Stepwise changes to a minibinder against an interleukin-8-like protein

The target was an interleukin-8-like protein from Galeoidea.

Target sequence: MNSKVTLIILILFALYMDSTQAGRTGMNLRCNCIKTRSKPIHPKLIQDIKILKSRPHCPNVEIIVSVKGNEVCLNPKALWVKMIVNSFFKKQMNFSEEKADV

Starting binder sequence: SLDKAKKALLELFYYIMLALTLNENYGGEELDEQKAARKEFEKKLEKAKSLEEAMDAFEDVILKVAKKNGKTDEAKEKIARAMKMVLEVVANN

Predicted structure:
């Protein structure tokens, strides 16, 4: 057995395990959201929106909405989710803008 | 590309139809009105040869439904925001 080849394989395996463990097993392990809803939600049903920024235990941005007293995870990359978020915070931004003008 | 823009418009169309109608079911099926409007838009979208044609169809079908539901002002705001998002999708390729 070529010991140099064995060492190279072990080094590559360790690098592979380190990379895949972080990517495979670490993906969403400590995130609040396991799955996100794919079907759009009527905006009238949304009672509240929480946005969780990327953080050490969860690299994903998470959007959690309250619907009929339940929390539902939404995909931040979905266009319809962006529409919901923009509408929600546009209301707050317009309110602040009007006060600044006064 | 035009194909990417059409996919984005379809996603946003479905959402806007949901928002403009009284479909309050959390995980419910499309209403007959929503299905009819989506099928009309899909046909127009298939025939559209430019981004302008696709966006005109998008606005036209949505405003027809919005008028029936007394939500024309809300629809105009949603259409404008959606069109901006589609233009950004096309620009970013």
């Amino acid at each position: 057995m070529n010991s140099k080849v064995t060492l190279i394989i072990l080094i590559l395996f360790a690098l592979y395990m380190d990379s895949t463990q972080a990517g495979r097993t670490g993906m969403n392990l400590r995130c609040n959201c396991i799955k996100t809803r794919s079907k759009p939600i009527h905006p009238k049903l949304i009672q509240d929106i929480k946005i969780l920024k990327s953080r050490p235990h969860c690299p994903n941005v998470e959007i959690i909405v309250s619907v009929k007293g339940n929390e539902v995870c939404l995909n931040p990359k979905a266009l319809w989710v962006k529409m919901i978020v923009n509408s929600f915070f546009k209301k707050q931004m317009n309110f602040s803008e009007e006060k600044a003008d006064v | 590309s035009l194909d990417k823009a059409k996919k984005a418009l379809l996603e946003l169309f479905y959402y806007i139809m949901l928002a403009l109608t009284l479909n309050e079911n959390y995980g419910g099926e499309e209403l007959d009105e929503q299905k009819a409007a989506r099928k009309e838009f899909e046909k127009k979208l298939e025939k559209a040869k430019s981004l302008e044609e696709a966006m005109d169809a998008f606005e036209d079908v949505i405003l027809k439904v919005a008028k029936k539901n007394g939500k024309t002002d809300e629809a105009k705001e949603k259409i404008a925001r959606a069109m901006k998002m589609v233009l950004e999708v096309v620009a970013n390729n």

All structures and changes in binding described here were predicted by computer, and none was measured at the bench.

The first step, Arg38Lys, scored about level with the starting design, which remained the baseline. Position 38 lay in the binder's second helix, where neither arginine nor lysine kept up any contact with the target. Elsewhere, binder Tyr26 lost its packing against target Val67, at no evident cost.

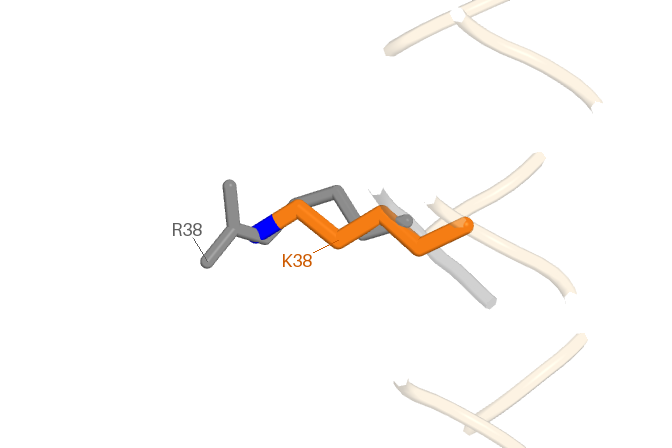
Arg38Lys, with no target residue near enough to draw; in the close-ups, old side chains are gray, new ones orange and target residues blue. Throughout, dashed lines are the polar contacts of just the one model drawn; the text counts only contacts that most of the models share.

Leu12Phe/Leu18Arg scored far below the baseline. Both leucines belonged to the binder's first helix, with Leu12 resting against target Leu79 and Met83, and Leu18 against target Pro40, Ile41 and His42. The variant could not be placed reliably on the target. A bulky ring at one hydrophobic contact or a charge at the other could have been responsible, but the effects were not separated.

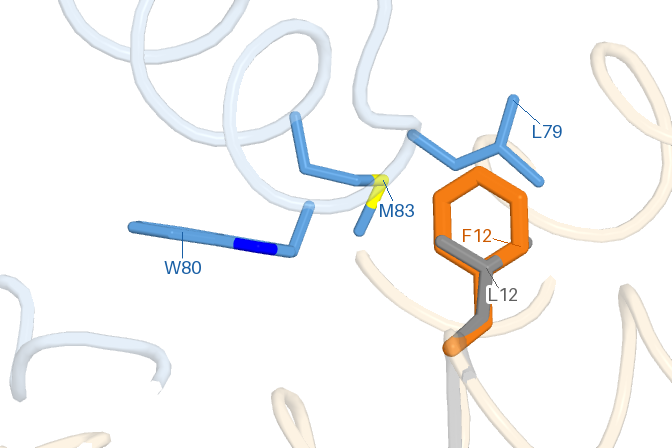
Leu12Phe, overlaid on the baseline pose, with target Leu79, Trp80 and Met83.

Ile16Trp/Lys78Phe underperformed the baseline in silico. Ile16, in the binder's first helix, had packed against target Met83, which Lys78 in the fourth helix only grazed. Two aromatic side chains may have crowded this methionine, although the variant's binding mode was too uncertain to show it.

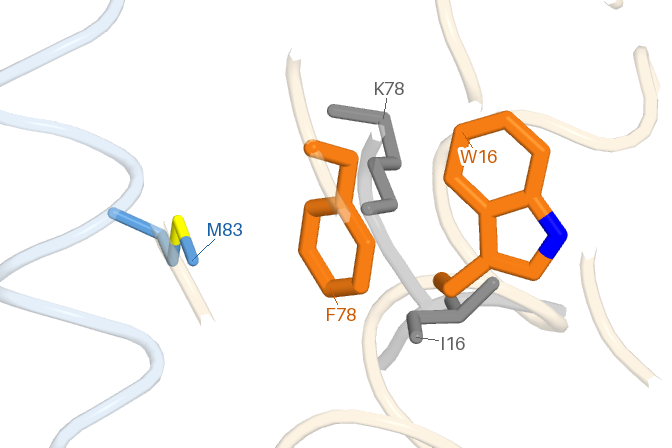
Ile16Trp/Lys78Phe beside target Met83.

With Glu11Trp/Gly27Gln, the design fell far below the baseline and had no dependable pose. Glu11, in the binder's first helix, had packed against target Leu79 and Trp80 and hydrogen-bonded to their backbone, whereas loop residue Gly27 only brushed target Arg37. Tryptophan cannot accept hydrogen bonds as a carboxylate does, which made position 11 the likelier source of the loss.

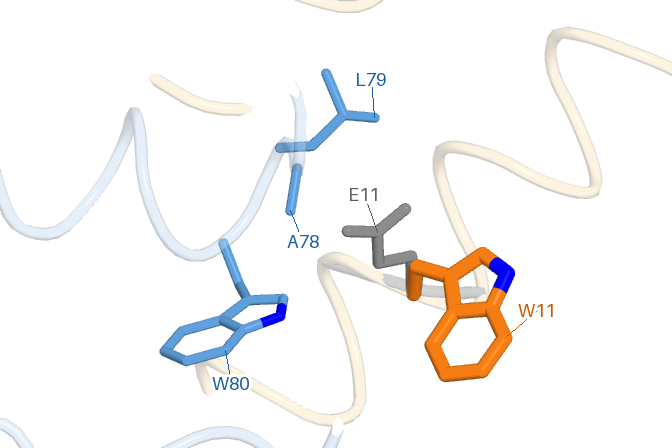
Glu11Trp, superimposed on the baseline pose, with target Ala78, Leu79 and Trp80.

The next step, Thr21Leu/Glu24Trp, underperformed by a wide margin in silico. Thr21, in the binder's first helix, had made a hydrogen bond through its backbone to target His42, and loop residue Glu24 had lain at the edge of target Lys44, Leu45 and Lys68. No trustworthy complex was predicted. Losing an acid near two lysines may have hurt, though the leucine could also have contributed.

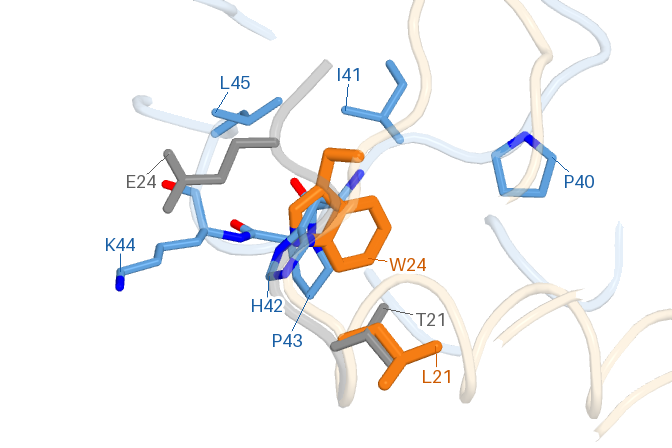
Thr21Leu/Glu24Trp, overlaid on the baseline pose, with the target stretch from Pro40 to Leu45.

Leu12Tyr/Ile16Ala scored well below the baseline, a large drop that left the binder's position unresolved. Both original side chains had packed against target Met83, and Leu12 also against target Leu79. One replacement was larger and more polar and the other much smaller, so either could have spoiled the fit to this hydrophobic patch.

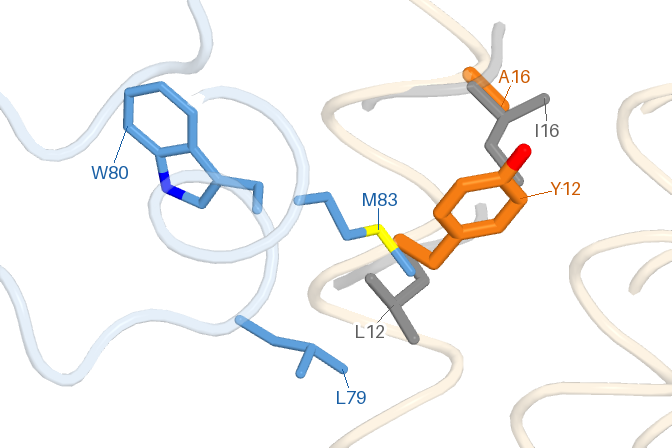
Leu12Tyr/Ile16Ala with target Leu79, Trp80 and Met83.

Glu11Lys, made alone, scored far below the baseline and gave no reliable pose. Backbone amides at the start of a helix, as at target Leu79 and Trp80, generally suit a negatively charged hydrogen-bond acceptor. Lysine is a positively charged donor, and the result suggested that the glutamate's hydrogen bonds helped to anchor the binder.

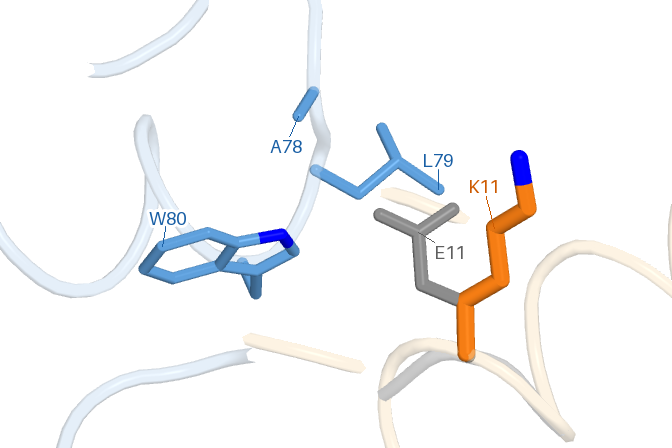
Glu11Lys, placed on the baseline pose, with target Ala78, Leu79 and Trp80.

The Tyr15His/Ile16Leu variant underperformed in silico, and its placement was uncertain. Tyr15, in the binder's first helix, had bridged target Pro43 on one side and Trp80, Met83 and Ile84 on the other. The smaller, more polar histidine probably covered this surface less well, although the change in branching at position 16 may also have mattered.

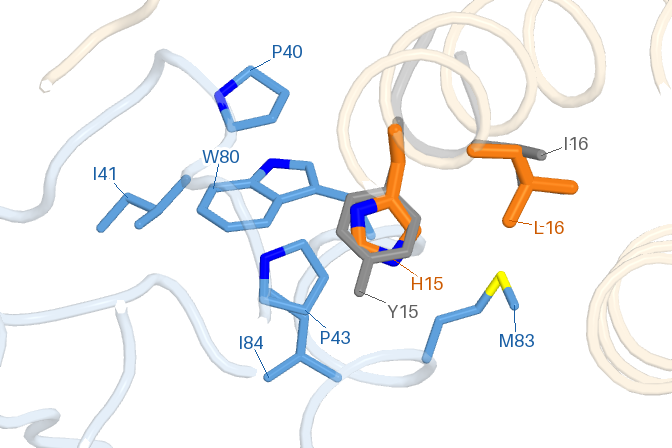
Tyr15His/Ile16Leu among target Pro40, Ile41, Pro43, Trp80, Met83 and Ile84.

Leu18Glu/Arg81Lys scored below the baseline, without a well-defined complex. The first change put a charge where binder Leu18 had covered target Pro40, Ile41 and His42. Arg81, in the binder's fourth helix, had packed against target Met83 and Asn86 near the like charge of target Lys90, and lysine preserved that charge. Neither change could be blamed individually.

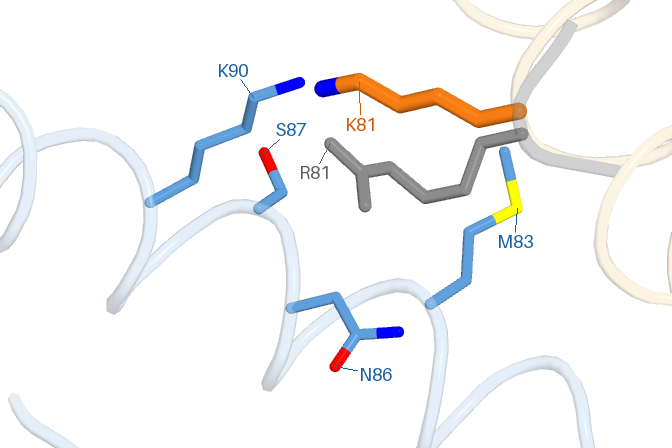
Arg81Lys with target Met83, Asn86, Ser87 and Lys90.

On its own, Arg81Trp underperformed the baseline in silico. It removed the positive charge near target Lys90, yet the binder no longer settled into a reliable pose. The rigid indole may have been too bulky for the space that the flexible arginine had occupied beside target Met83 and Asn86.

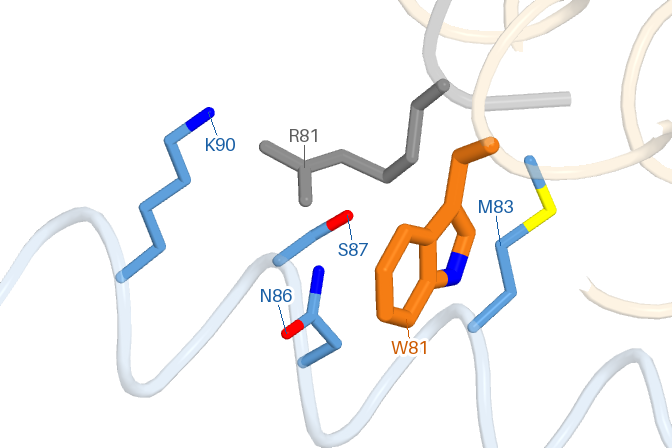
Arg81Trp with target Met83, Asn86, Ser87 and Lys90.

Arg81Ser scored on a par with the baseline and was not kept. The short serine made only glancing contact with target Met83 and no longer packed against target Asn86. Relief of the repulsion from target Lys90 may have been offset by the lost packing.

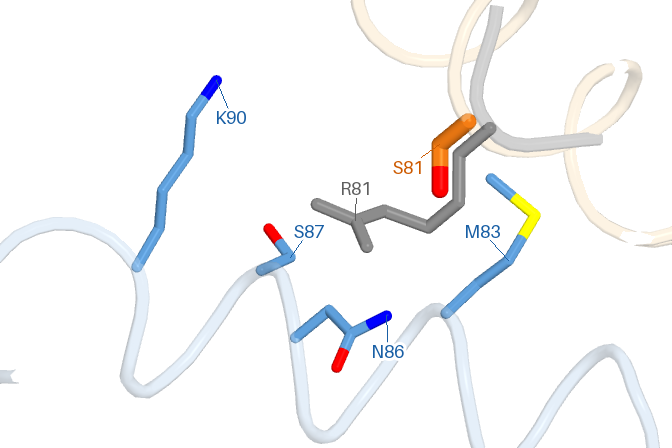
Arg81Ser with target Met83, Asn86, Ser87 and Lys90.

Asn23Asp left the design's standing essentially unchanged, so the starting design remained the baseline. Both side chains at this binder loop position merely skimmed target His42. Binder Tyr26 lost its backbone hydrogen bond to target Arg37 and its packing against target Val67, and binder Met85 ceased to pack against target Leu79, suggesting that these particular contacts were dispensable.

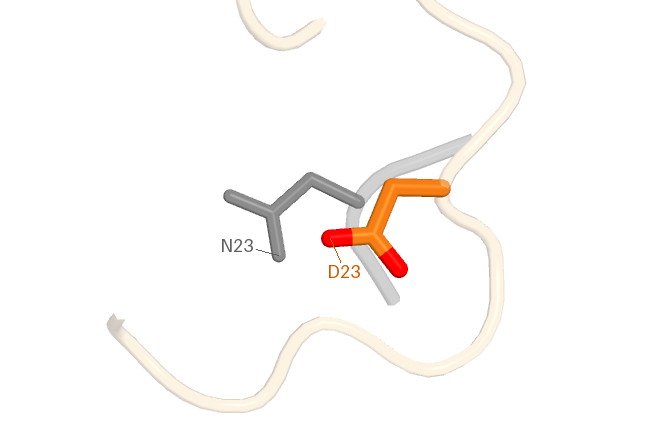
Asn23Asp, with no target residue close enough to be drawn.

Arg81Glu outperformed the starting design in silico and became the baseline. The glutamate kept the packing against target Met83, formed a hydrogen bond to target Asn86 and removed the like charge near target Lys90, while binder Tyr26 lost its backbone hydrogen bond to target Arg37. Set beside serine and tryptophan, this suggested that removing the positive charge was not enough, and that the site favored an acidic side chain slender enough to fit and long enough to reach the target helix.

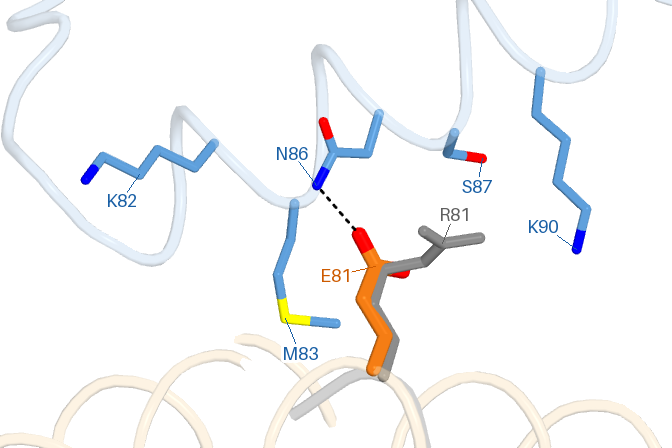
Arg81Glu with target Lys82, Met83, Asn86, Ser87 and Lys90.

Added to that design, Leu22Asp/Gly27Asp scored above the baseline, and both loop changes were carried forward. Binder Leu22 had made no consistent contact, whereas Asp22 lightly touched target Lys44. Binder Gly27 had grazed target Lys39, and Asp27 grazed both Lys39 and Arg37. The backbone hydrogen bond from binder Tyr26 to target Arg37 also returned. Attraction between a more acidic loop and these basic residues was a plausible explanation, but the gain belonged to the pair.

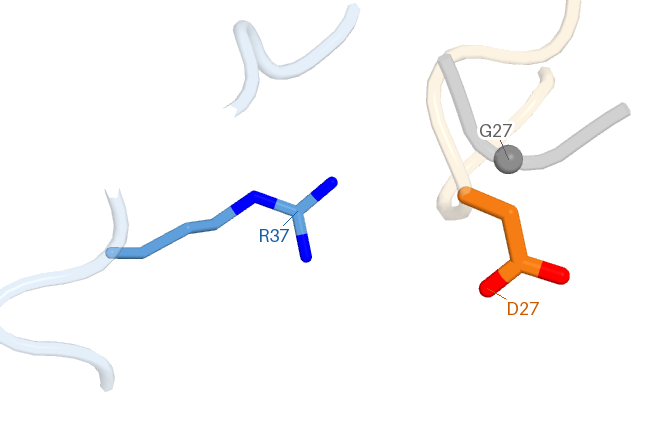
Gly27Asp beside target Arg37.

Leu18Ile/Met55Leu scored about the same as the baseline and was set aside. Binder Ile18 retained the packing and backbone hydrogen bond with target His42 but gave up the packing against target Pro40 and Ile41. Position 55, in the binder's third helix, had no stable target contact before or after. Position 18 thus appeared to tolerate another aliphatic residue of similar size.

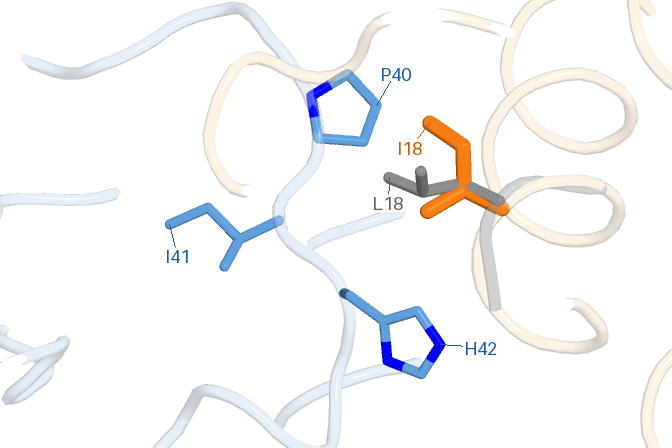
Leu18Ile with target Pro40, Ile41 and His42.

Glu11Val/Met85Phe underperformed heavily in silico, and no credible pose emerged. Valine could not reproduce the glutamate's hydrogen bonds to the backbone of target Leu79 and Trp80. Met85, in the binder's fourth helix, had fitted among target Leu79, Lys82 and Met83, where a stiffer phenylalanine may have added to the loss.

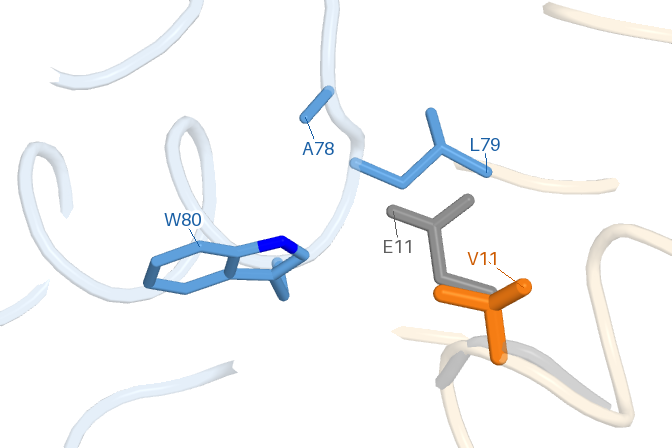
Glu11Val, overlaid on the baseline pose, with target Ala78, Leu79 and Trp80.

With Ala19Ile/Lys78Met, the design scored above the baseline and replaced it. Ile19, in the binder's first helix, packed against target Pro43 as alanine had, and Met78 packed against target Met83 as lysine had come to do. Binder Glu24 exchanged packing against target Lys44 for a salt bridge. Meanwhile, binder Ile16 stopped packing against target Met83, and binder Thr21 lost its backbone hydrogen bond to target His42. Better nonpolar coverage and the salt bridge could account for the gain, though neither change was tested alone.

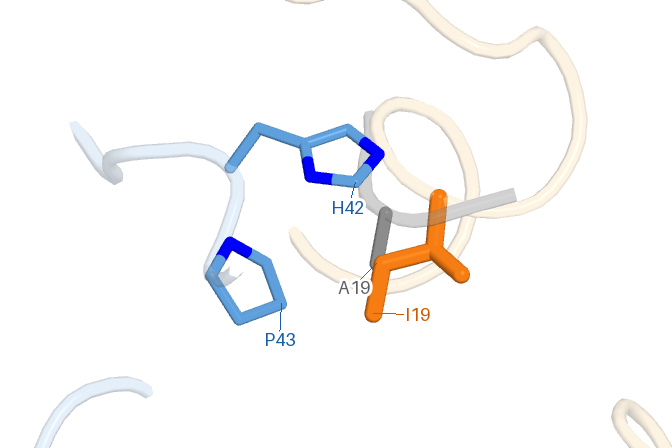
Ala19Ile with target His42 and Pro43.

Glu11Gly/Ile19Thr scored far below the new baseline. Binder Gly11 lacked the hydrogen bonds to the target backbone and only brushed target Pro40 and Trp80, while Thr19 made faint contact with target His42 and Pro43. Binder Leu12 gained packing against target Trp80, and binder Tyr26 lost its packing against target Leu45. The result matched those of the other variants lacking Glu11, although weaker packing at position 19 may have shared in it.

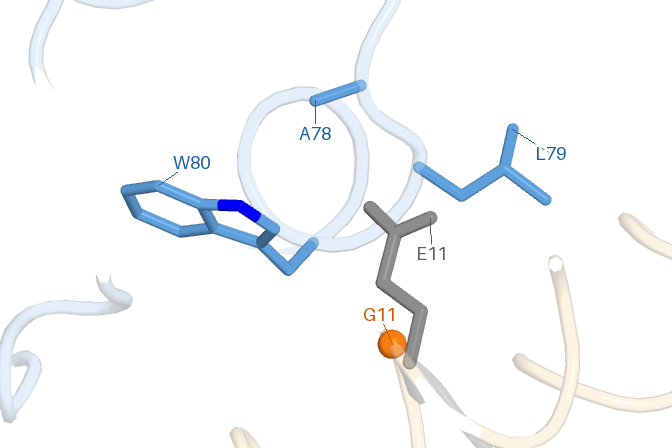
Glu11Gly with target Ala78, Leu79 and Trp80.

Asp27Asn/Met78Leu underperformed in silico, and the baseline stood. The neutral binder Asn27 still grazed target Lys39 but no longer Arg37, and the branched Leu78 scarcely reached target Met83. Packing was also lost between binder Tyr14 and target Pro40, and between binder Tyr26 and target Leu45. The missing charge, the shorter reach or both may have been responsible.

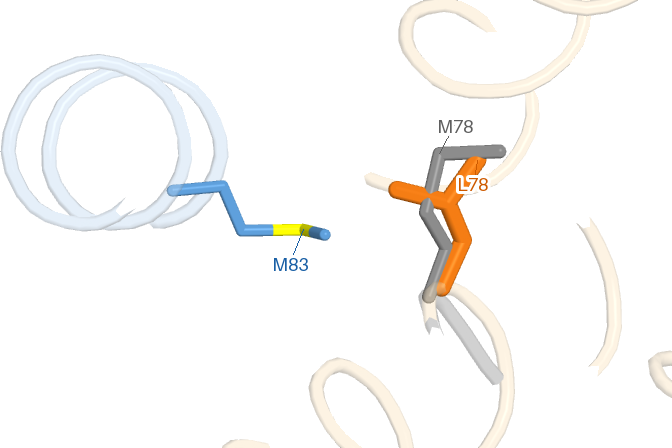
Met78Leu beside target Met83.

The best design overall carried Ala19Ile/Leu22Asp/Gly27Asp/Lys78Met/Arg81Glu. It scored far above the starting design, and its interface was predicted with confidence.

Final binder sequence: SLDKAKKALLELFYYIMLILTDNENYDGEELDEQKAARKEFEKKLEKAKSLEEAMDAFEDVILKVAKKNGKTDEAKEMIAEAMKMVLEVVANN

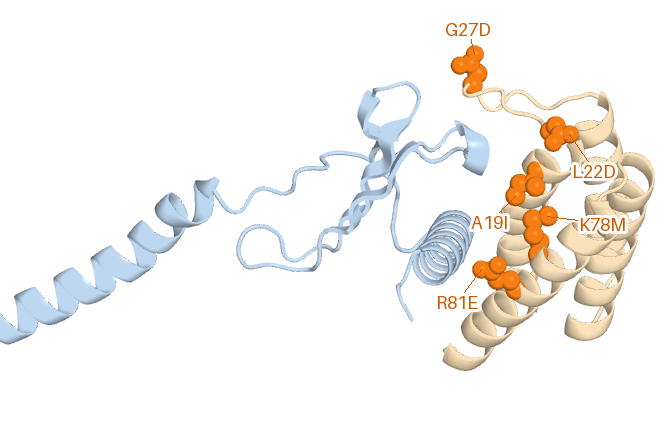
The whole final complex, with the target in pale blue, the binder in pale orange and the side chains that differ from the start as orange spheres.

Taken together, the predictions favored a binder whose first helix carried the core of the interface. The clearest preference was for glutamate at position 11, hydrogen-bonded to the backbone of target Leu79 and Trp80. Every variant without it scored far below its baseline, although only Glu11Lys isolated the position. Around it, the favored designs kept an aliphatic Leu12 against target Leu79 and Met83, an aromatic Tyr14 against target Pro40, and Tyr15 spanning target Pro40, Pro43, Trp80, Met83 and Ile84. Leucine or isoleucine served at binder position 18 beside target His42, and isoleucine at 19 covered target Pro43.

On the binder's fourth helix, the predictions favored flexible methionines at 78 and 85 around target Met83, and a glutamate at 81 that could hydrogen-bond to target Asn86. In the binder loop, they favored acids at 22, 24 and 27 near target Lys44, Arg37 and Lys39, with Tyr26 lying against target Arg37, Leu45 and Val67. They argued against replacing Glu11 or placing tryptophan at 81. Less certainly, because the changes came in pairs, they also argued against aromatic residues at binder positions 12, 16, 78 and 85, a charge at 18, smaller polar residues at 15 and 19, and the removal of acids from the loop.